# Reshaping a minibinder against a maturase-domain protein

The target is a protein from Phocaeicola that contains a group II intron maturase-specific domain. Its binding site combines strands, which offer backbone hydrogen bonds, with helices and loops bearing hydrophobic and charged side chains. The 67-residue binder meets it with two strands and two helices.

All structures and binding changes here come from a computer model judging predicted interfaces, not from measurements.

Target sequence: VNLVRYADDFIVTADKRKVLLEIKEMLTAFLKERGLTLSEEKTLITHISDGFDFLGFNVRKYNGTLLIKPSRKSQKRFTDKLHEVVLTKGKALSQQKLMERLNPIIRGWGNYYSHVVSKEVFCRCDHILINQLKRWSYRRHTNKSREWIRKKYFIHDGGRNWIFGFEYVCGGIKDRFTLHKLADIPIKRHIKIKCEANPFDPLWDEYFERRKLKSARQRA

Starting binder: MKRYERIKILGEFAAKIKGDPDIYALKLKLKTKKKPQYYIMLEINLSIEEFIKFIKENLAELARRRQ

Modelled complex:
Amino acid sequence: VNLVRYADDFIVTADKRKVLLEIKEMLTAFLKERGLTLSEEKTLITHISDGFDFLGFNVRKYNGTLLIKPSRKSQKRFTDKLHEVVLTKGKALSQQKLMERLNPIIRGWGNYYSHVVSKEVFCRCDHILINQLKRWSYRRHTNKSREWIRKKYFIHDGGRNWIFGFEYVCGGIKDRFTLHKLADIPIKRHIKIKCEANPFDPLWDEYFERRKLKSARQRA
Amino acid sequence: MKRYERIKILGEFAAKIKGDPDIYALKLKLKTKKKPQYYIMLEINLSIEEFIKFIKENLAELARRRQ
Repeated sequence: VNLVRYADDFIVTADKRKVLLEIKEMLTAFLKERGLTLSEEKTLITHISDGFDFLGFNVRKYNGTLLIKPSRKSQKRFTDKLHEVVLTKGKALSQQKLMERLNPIIRGWGNYYSHVVSKEVFCRCDHILINQLKRWSYRRHTNKSREWIRKKYFIHDGGRNWIFGFEYVCGGIKDRFTLHKLADIPIKRHIKIKCEANPFDPLWDEYFERRKLKSARQRA
Repeated sequence: MKRYERIKILGEFAAKIKGDPDIYALKLKLKTKKKPQYYIMLEINLSIEEFIKFIKENLAELARRRQ
């Protein structure tokens, strides 16, 4: 039996579904005695071929290959947040103020997922965002052509035509302020794994000894 | 730093289950008034008895935390 925990979220794994059902029943009874409950809607048993979500990641086996991706729920939260900023709260913001609000959100979310299989998700989210920004720009200028609007809010750069941003001159030097793109964030795999070696055995022994010392100190 | 630690531990967990074709996962969520501030942790190859002992100790620590 393996356990991963973060705060009030737990993942328990086993090689038999029956074992997990027994564990669920024991924990439910134990928690009830202490005035604690499990979230029935968020307490699930799944096979790894169907996967599970944890910490905003989806963990699933596809034809024998385990992949970790941004969860669909996290993707929806992110794109809903972008929609809110662009098309609800940002209707009257200048382009610069809008980008100042968006860029930290894009960077933060992108950096969180830059260590997993996220390239397709990043490209999809970039596409959703550019369409929201086109809508934002069109709604501000009902009397202008789409080409005029494109020239106002989007930079043409040889190989890329829809860079949301503006150019300016500072001290005779041409510079620009642009929106961050998720697709430009390098994907950094954190670990290439030698998983069959038992890397956790020393950690297990040390961890259990620390827990014993902590419990004895607290009871003393 | 805590985000990096989460990714590392998630990767180590994934490496443990990567070779097993028949893995079932039980996802649990406690209902609490306040969000616990515990960091991520990983425990592997526990017997059922060890798991129950471990979770009882963690819940006792949670009950002692008052605000």

Each step makes replacements in the best binder so far, called the reference, and is compared with it.

## Glu43→Trp

Glu43, in the binder's second strand, makes a backbone hydrogen bond with target Leu3. What does a bulky tryptophan do here?

Predicted affinity is about the same, so the reference stays. The binder shifts, and Trp43 meets target Arg34 and Leu36 instead. Gains and losses may roughly cancel.

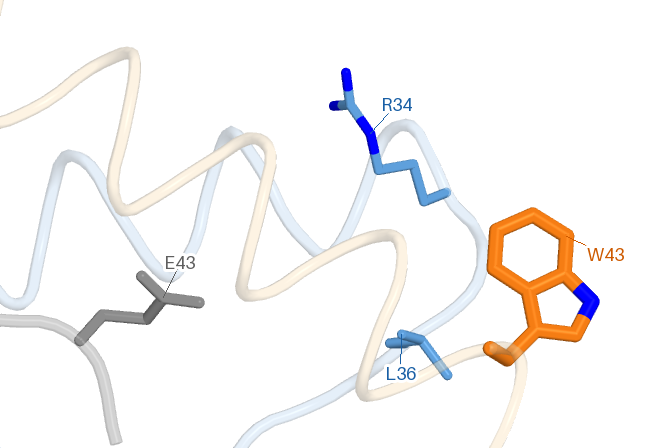
Glu43→Trp near target Arg34 and Leu36, with the old binder overlaid on the new pose, the old side chain gray, the new one orange and target residues blue. In every panel, a dashed line is a polar contact in that particular model; some don't hold up in repeat predictions, and the text doesn't count them.

## Ala25→Ile and Leu28→Phe

In the binder's first strand, Ala25 touches target Phe52, while Leu28 touches target Phe10 and Leu38. How do the larger isoleucine and phenylalanine fare?

The pair is predicted to improve binding and is carried forward. Both keep their backbone hydrogen bonds, while Ile25 adds target Ile11 and Ile48, and Phe28 adds target Leu27. They probably fill hydrophobic space more fully, though neither can be credited alone.

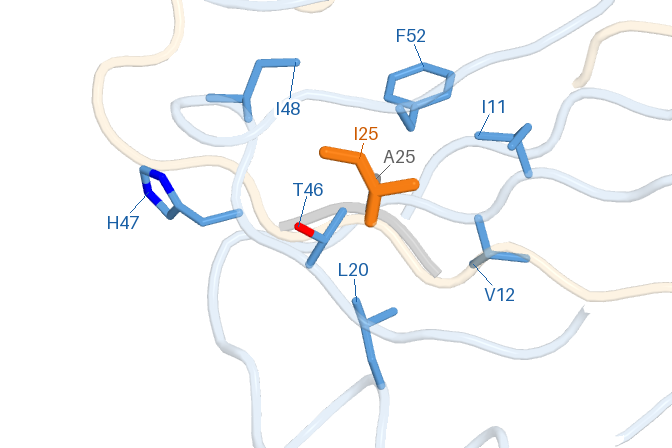
Ala25→Ile with target Ile11, Ile48 and Phe52.

## Leu26→Ile and Lys31→Ala

Binder Leu26, in the first strand, rests against target Leu20, Lys24 and Ile45, and loop residue Lys31 grazes target Ser39. What if they become isoleucine and alanine?

The calculation disfavors the pair, and it is dropped. Ile26 adds target Val12 and Thr43, and Ala31 makes only faint contact. Binder Lys29 loses its salt bridge to target Asp9, which may contribute.

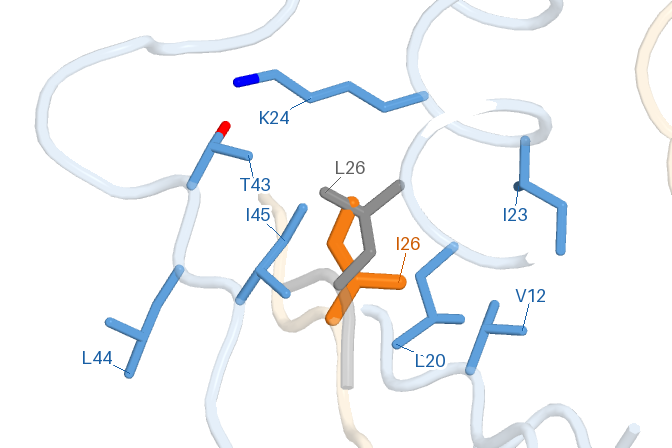
Leu26→Ile with target Val12, Leu20, Lys24 and Ile45.

## Lys27→Ala

Binder Lys27, also in the first strand, touches target Ile11 and hydrogen-bonds to the backbones of target Leu44 and Asp53. What follows from trimming it to alanine?

Predicted affinity is higher, making this the reference. Ala27 keeps only the Leu44 bond, but contacts appear elsewhere, including binder Ile25 with target His47. Removing a long, charged side chain may let its neighbors settle closer.

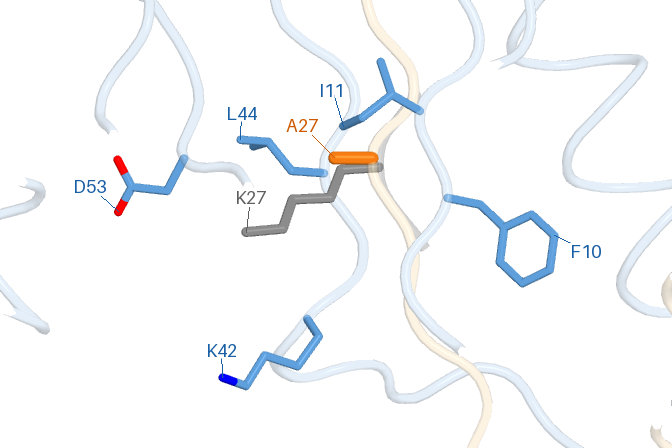
Lys27→Ala with target Ile11, Leu44 and Asp53.

## Phe13→Asn and Pro21→Ala

Phe13, on the binder's first helix, nestles among target Val4, Ile11, Thr13 and Phe52. Binder loop residue Pro21 brushes target His47, Ile48 and Lys61. How do asparagine and alanine compare?

They are predicted to impair binding greatly and are discarded. The binder cannot be placed reliably. Putting a polar amide in a mostly hydrophobic pocket is the likelier cause, although losing proline could also loosen the loop.

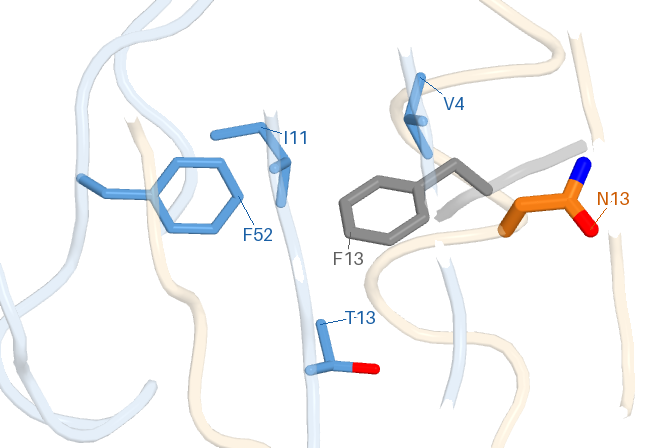
Phe13→Asn overlaid on the reference pose, with target Val4, Ile11, Thr13 and Phe52.

## Ile55→Phe

On the binder's second helix, Ile55 contacts target Leu3, Phe10 and Leu27. Does an aromatic ring suit this spot?

Predicted affinity is lower, so isoleucine stays. Phe55 reaches target Phe30 and Leu31 but gives up Leu3. The ring may nudge the helix out of its fit.

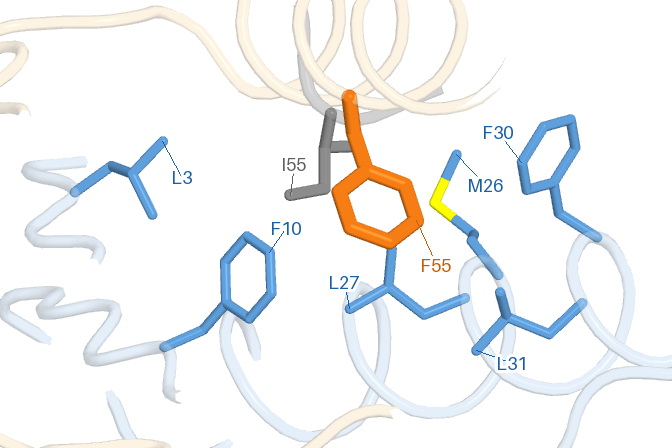
Ile55→Phe with target Leu3, Phe10, Leu27 and Phe30.

## Lys31→Ile and Phe51→Glu

Binder Lys31 forms a backbone hydrogen bond with target Thr37 and touches Ser39. Phe51, on the binder's second helix, sits among target Val1, Leu3, Val12 and Ile23. What happens with isoleucine and glutamate, respectively?

The calculation strongly disfavors the pair, and the reference stands. No trustworthy bound arrangement emerges. Burying a charge among hydrophobic residues is probably costly, though this step does not isolate it.

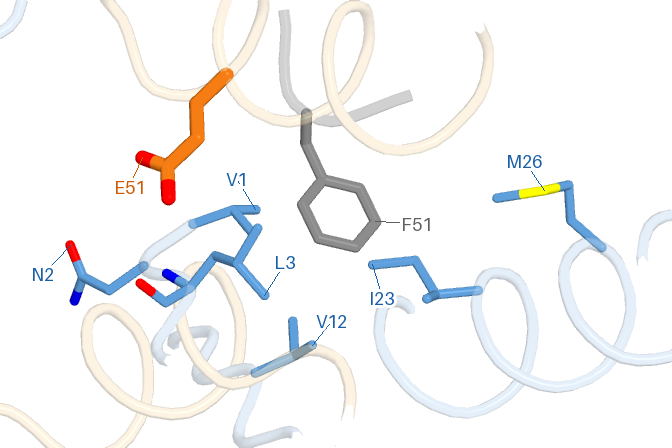
Phe51→Glu overlaid on the reference pose, with target Val1, Leu3, Val12 and Ile23.

## Met41→Val

Met41, in the binder's second strand, pairs its backbone with target Arg5. How does valine, a common strand residue, do?

It is predicted to impair binding and is not kept. Val41 holds the bond and adds packing against Arg5, but binder Lys29 and Lys31 lose their backbone bonds to target Ser39 and Thr37. Those losses may outweigh the local gain.

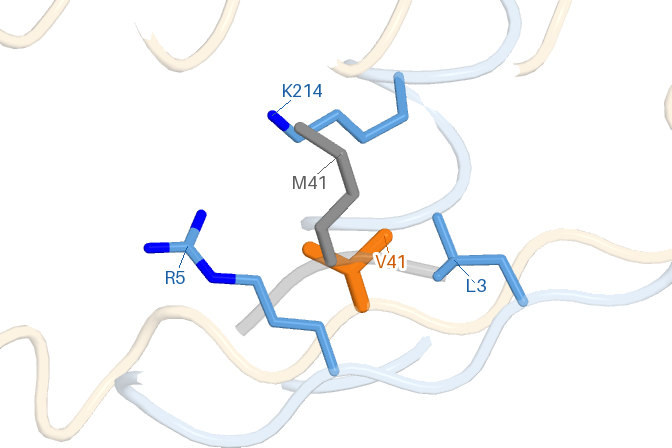
Met41→Val with target Leu3 and Arg5.

## Lys18→Tyr and Ile40→Lys

Binder Lys18, on the first helix, touches target Leu66 and hydrogen-bonds through its backbone to target Lys61. Binder Ile40, in the second strand, leans on target Tyr6. What do tyrosine and lysine bring?

Predicted affinity is far lower, and both are dropped. The binder moves, Tyr18 meets target Ile193, and Lys40 finds no lasting partner. Losing either original anchor could be responsible.

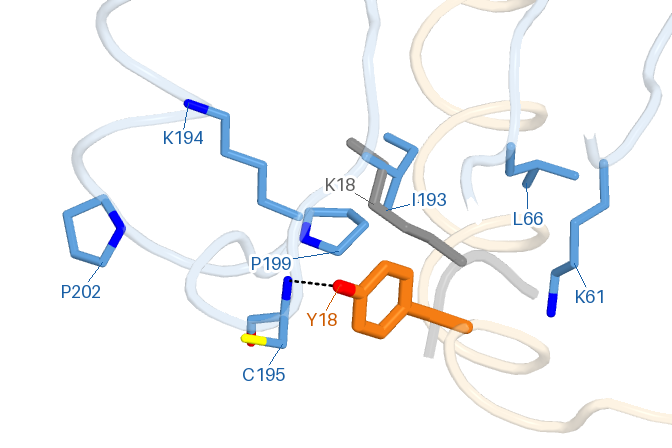
Lys18→Tyr with target Lys61, Leu66 and Ile193.

## Glu43→Phe

Binder Glu43 still pairs its backbone with target Leu3. What does phenylalanine do in its place?

The calculation disfavors it, so glutamate remains. As with tryptophan, the binder shifts and the ring meets target Arg34 and Leu36. Neither aromatic brings a predicted gain, perhaps because these contacts come at the expense of strand pairing.

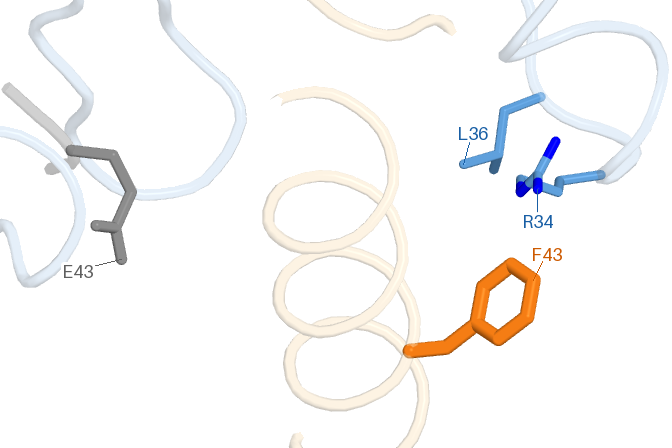
Glu43→Phe with target Arg34 and Leu36, the old binder overlaid on the new pose.

## Lys29→Arg and Lys56→Ala

Binder Lys29, in the first strand, now forms a salt bridge with target Asp8, touches Lys42 and bonds to the backbone of Ser39. Binder Lys56, on the second helix, touches target Phe30. How do arginine and alanine perform?

Together they are predicted to impair binding and are set aside. Ala56 still reaches Phe30, while Arg29 bridges to target Asp9 and lies near the positive Lys42. Repulsion there may be part of the cost.

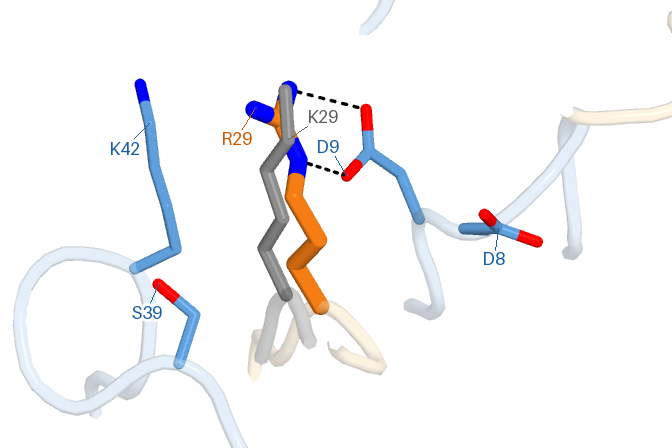
Lys29→Arg with target Asp8, Asp9, Ser39 and Lys42.

## Leu26→Ile

Binder Leu26 still contacts target Leu20, Lys24 and Ile45. What does isoleucine do on its own?

Predicted affinity is lower, and leucine stays. Ile26 again adds target Val12 and Thr43, while binder Ile25, Lys29 and Leu59 lose contacts. Branching close to the backbone may disturb the strand's fit, consistent with the earlier paired replacement.

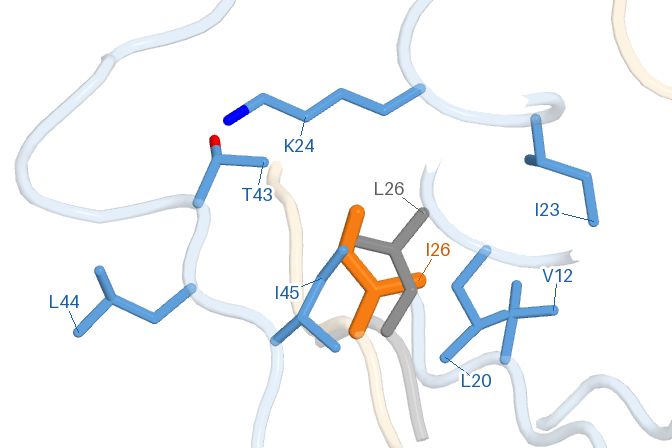
Leu26→Ile with target Val12, Leu20, Thr43 and Ile45.

## Lys16→Asp and Phe51→Met

Binder Lys16, on the first helix, touches target Asn2, and binder Phe51 meets target Val1, Leu3, Val12 and Ile23. What comes of aspartate and methionine?

The pair is strongly disfavored by the calculation and is discarded. Asp16 hardly reaches Asn2, and Met51 loses Ile23. Both steps that remove Phe51 fare badly, suggesting its ring matters, though each includes another replacement.

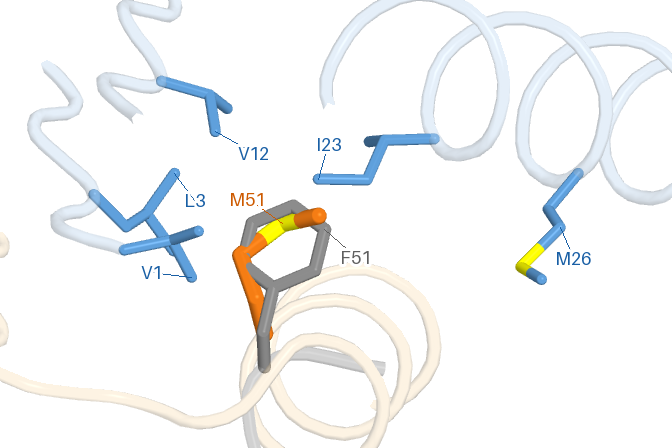
Phe51→Met with target Val1, Leu3, Val12 and Ile23.

## Ala15→Arg and Ile48→Val

Binder Ala15, on the first helix, contacts target Phe208, and binder Ile48, on the second, contacts target Val19. What if they become arginine and valine?

The calculation favors the pair, which joins the reference. Arg15 has no consistent target partner, and Val48 only skims target Val1 and Val19. Binder Met41 gains target Leu3, but other contacts vanish, so the interface offers no clear explanation.

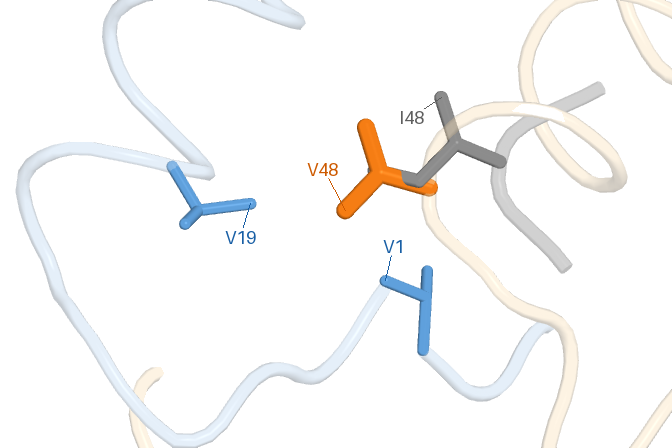
Binder Ile48→Val with target Val1 and Val19.

## Ile23→Glu

Binder Ile23, in the loop before the first strand, touches target Thr13 and Ile48 and shares a backbone hydrogen bond with the latter. How does a negative charge fare here?

It is predicted to improve binding and is kept. Glu23 retains that bond, adds another to target Ala14, touches target His47 and forms a salt bridge with target Lys61. Complementary charge and extra backbone pairing probably both help.

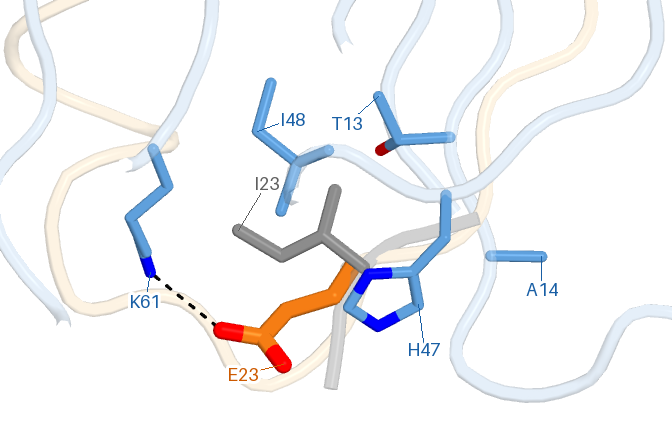
Binder Ile23→Glu with target Ala14, His47, Ile48 and Lys61.

## Ala15→Arg, Ile23→Glu, Ala25→Ile, Lys27→Ala, Leu28→Phe and Ile48→Val together

The best design carries these six replacements. Its predicted affinity is far higher than the starting binder's, and its interface is modelled with confidence.

Final binder: MKRYERIKILGEFARKIKGDPDEYILAFKLKTKKKPQYYIMLEINLSVEEFIKFIKENLAELARRRQ

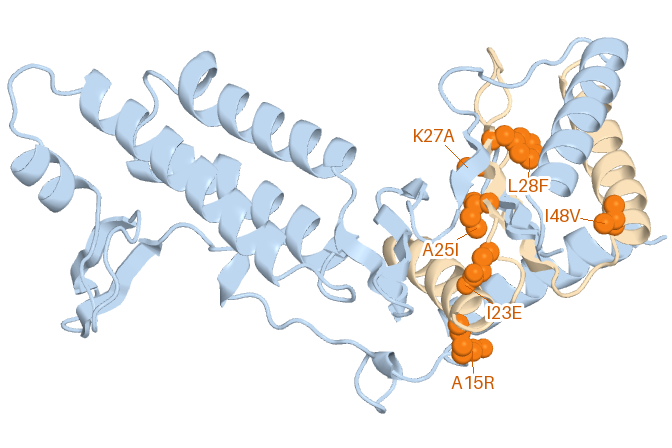
The whole final complex, with the target pale blue, the binder pale orange and side chains that differ from the start as orange spheres.

## What this target wants

The predictions favor a binder whose strands pair with the target's backbone, surrounded by well-fitted hydrophobic side chains. On the binder, that means Ile25 and Phe28 together, leucine at 26, methionine at 41 and isoleucine at 55. The rings of Phe13 and Phe51 look like anchors, though that evidence comes from paired replacements. A small residue is favored at binder position 27, and glutamate at 23, facing target Lys61.

The predictions argue against polar or charged residues at hydrophobic binder positions 13, 40 and 51, and against branching near the backbone at 26 and 41. Aromatics are disfavored at 55 and offer no computed gain at 43. Extra local contacts are not enough if pairing and packing suffer elsewhere.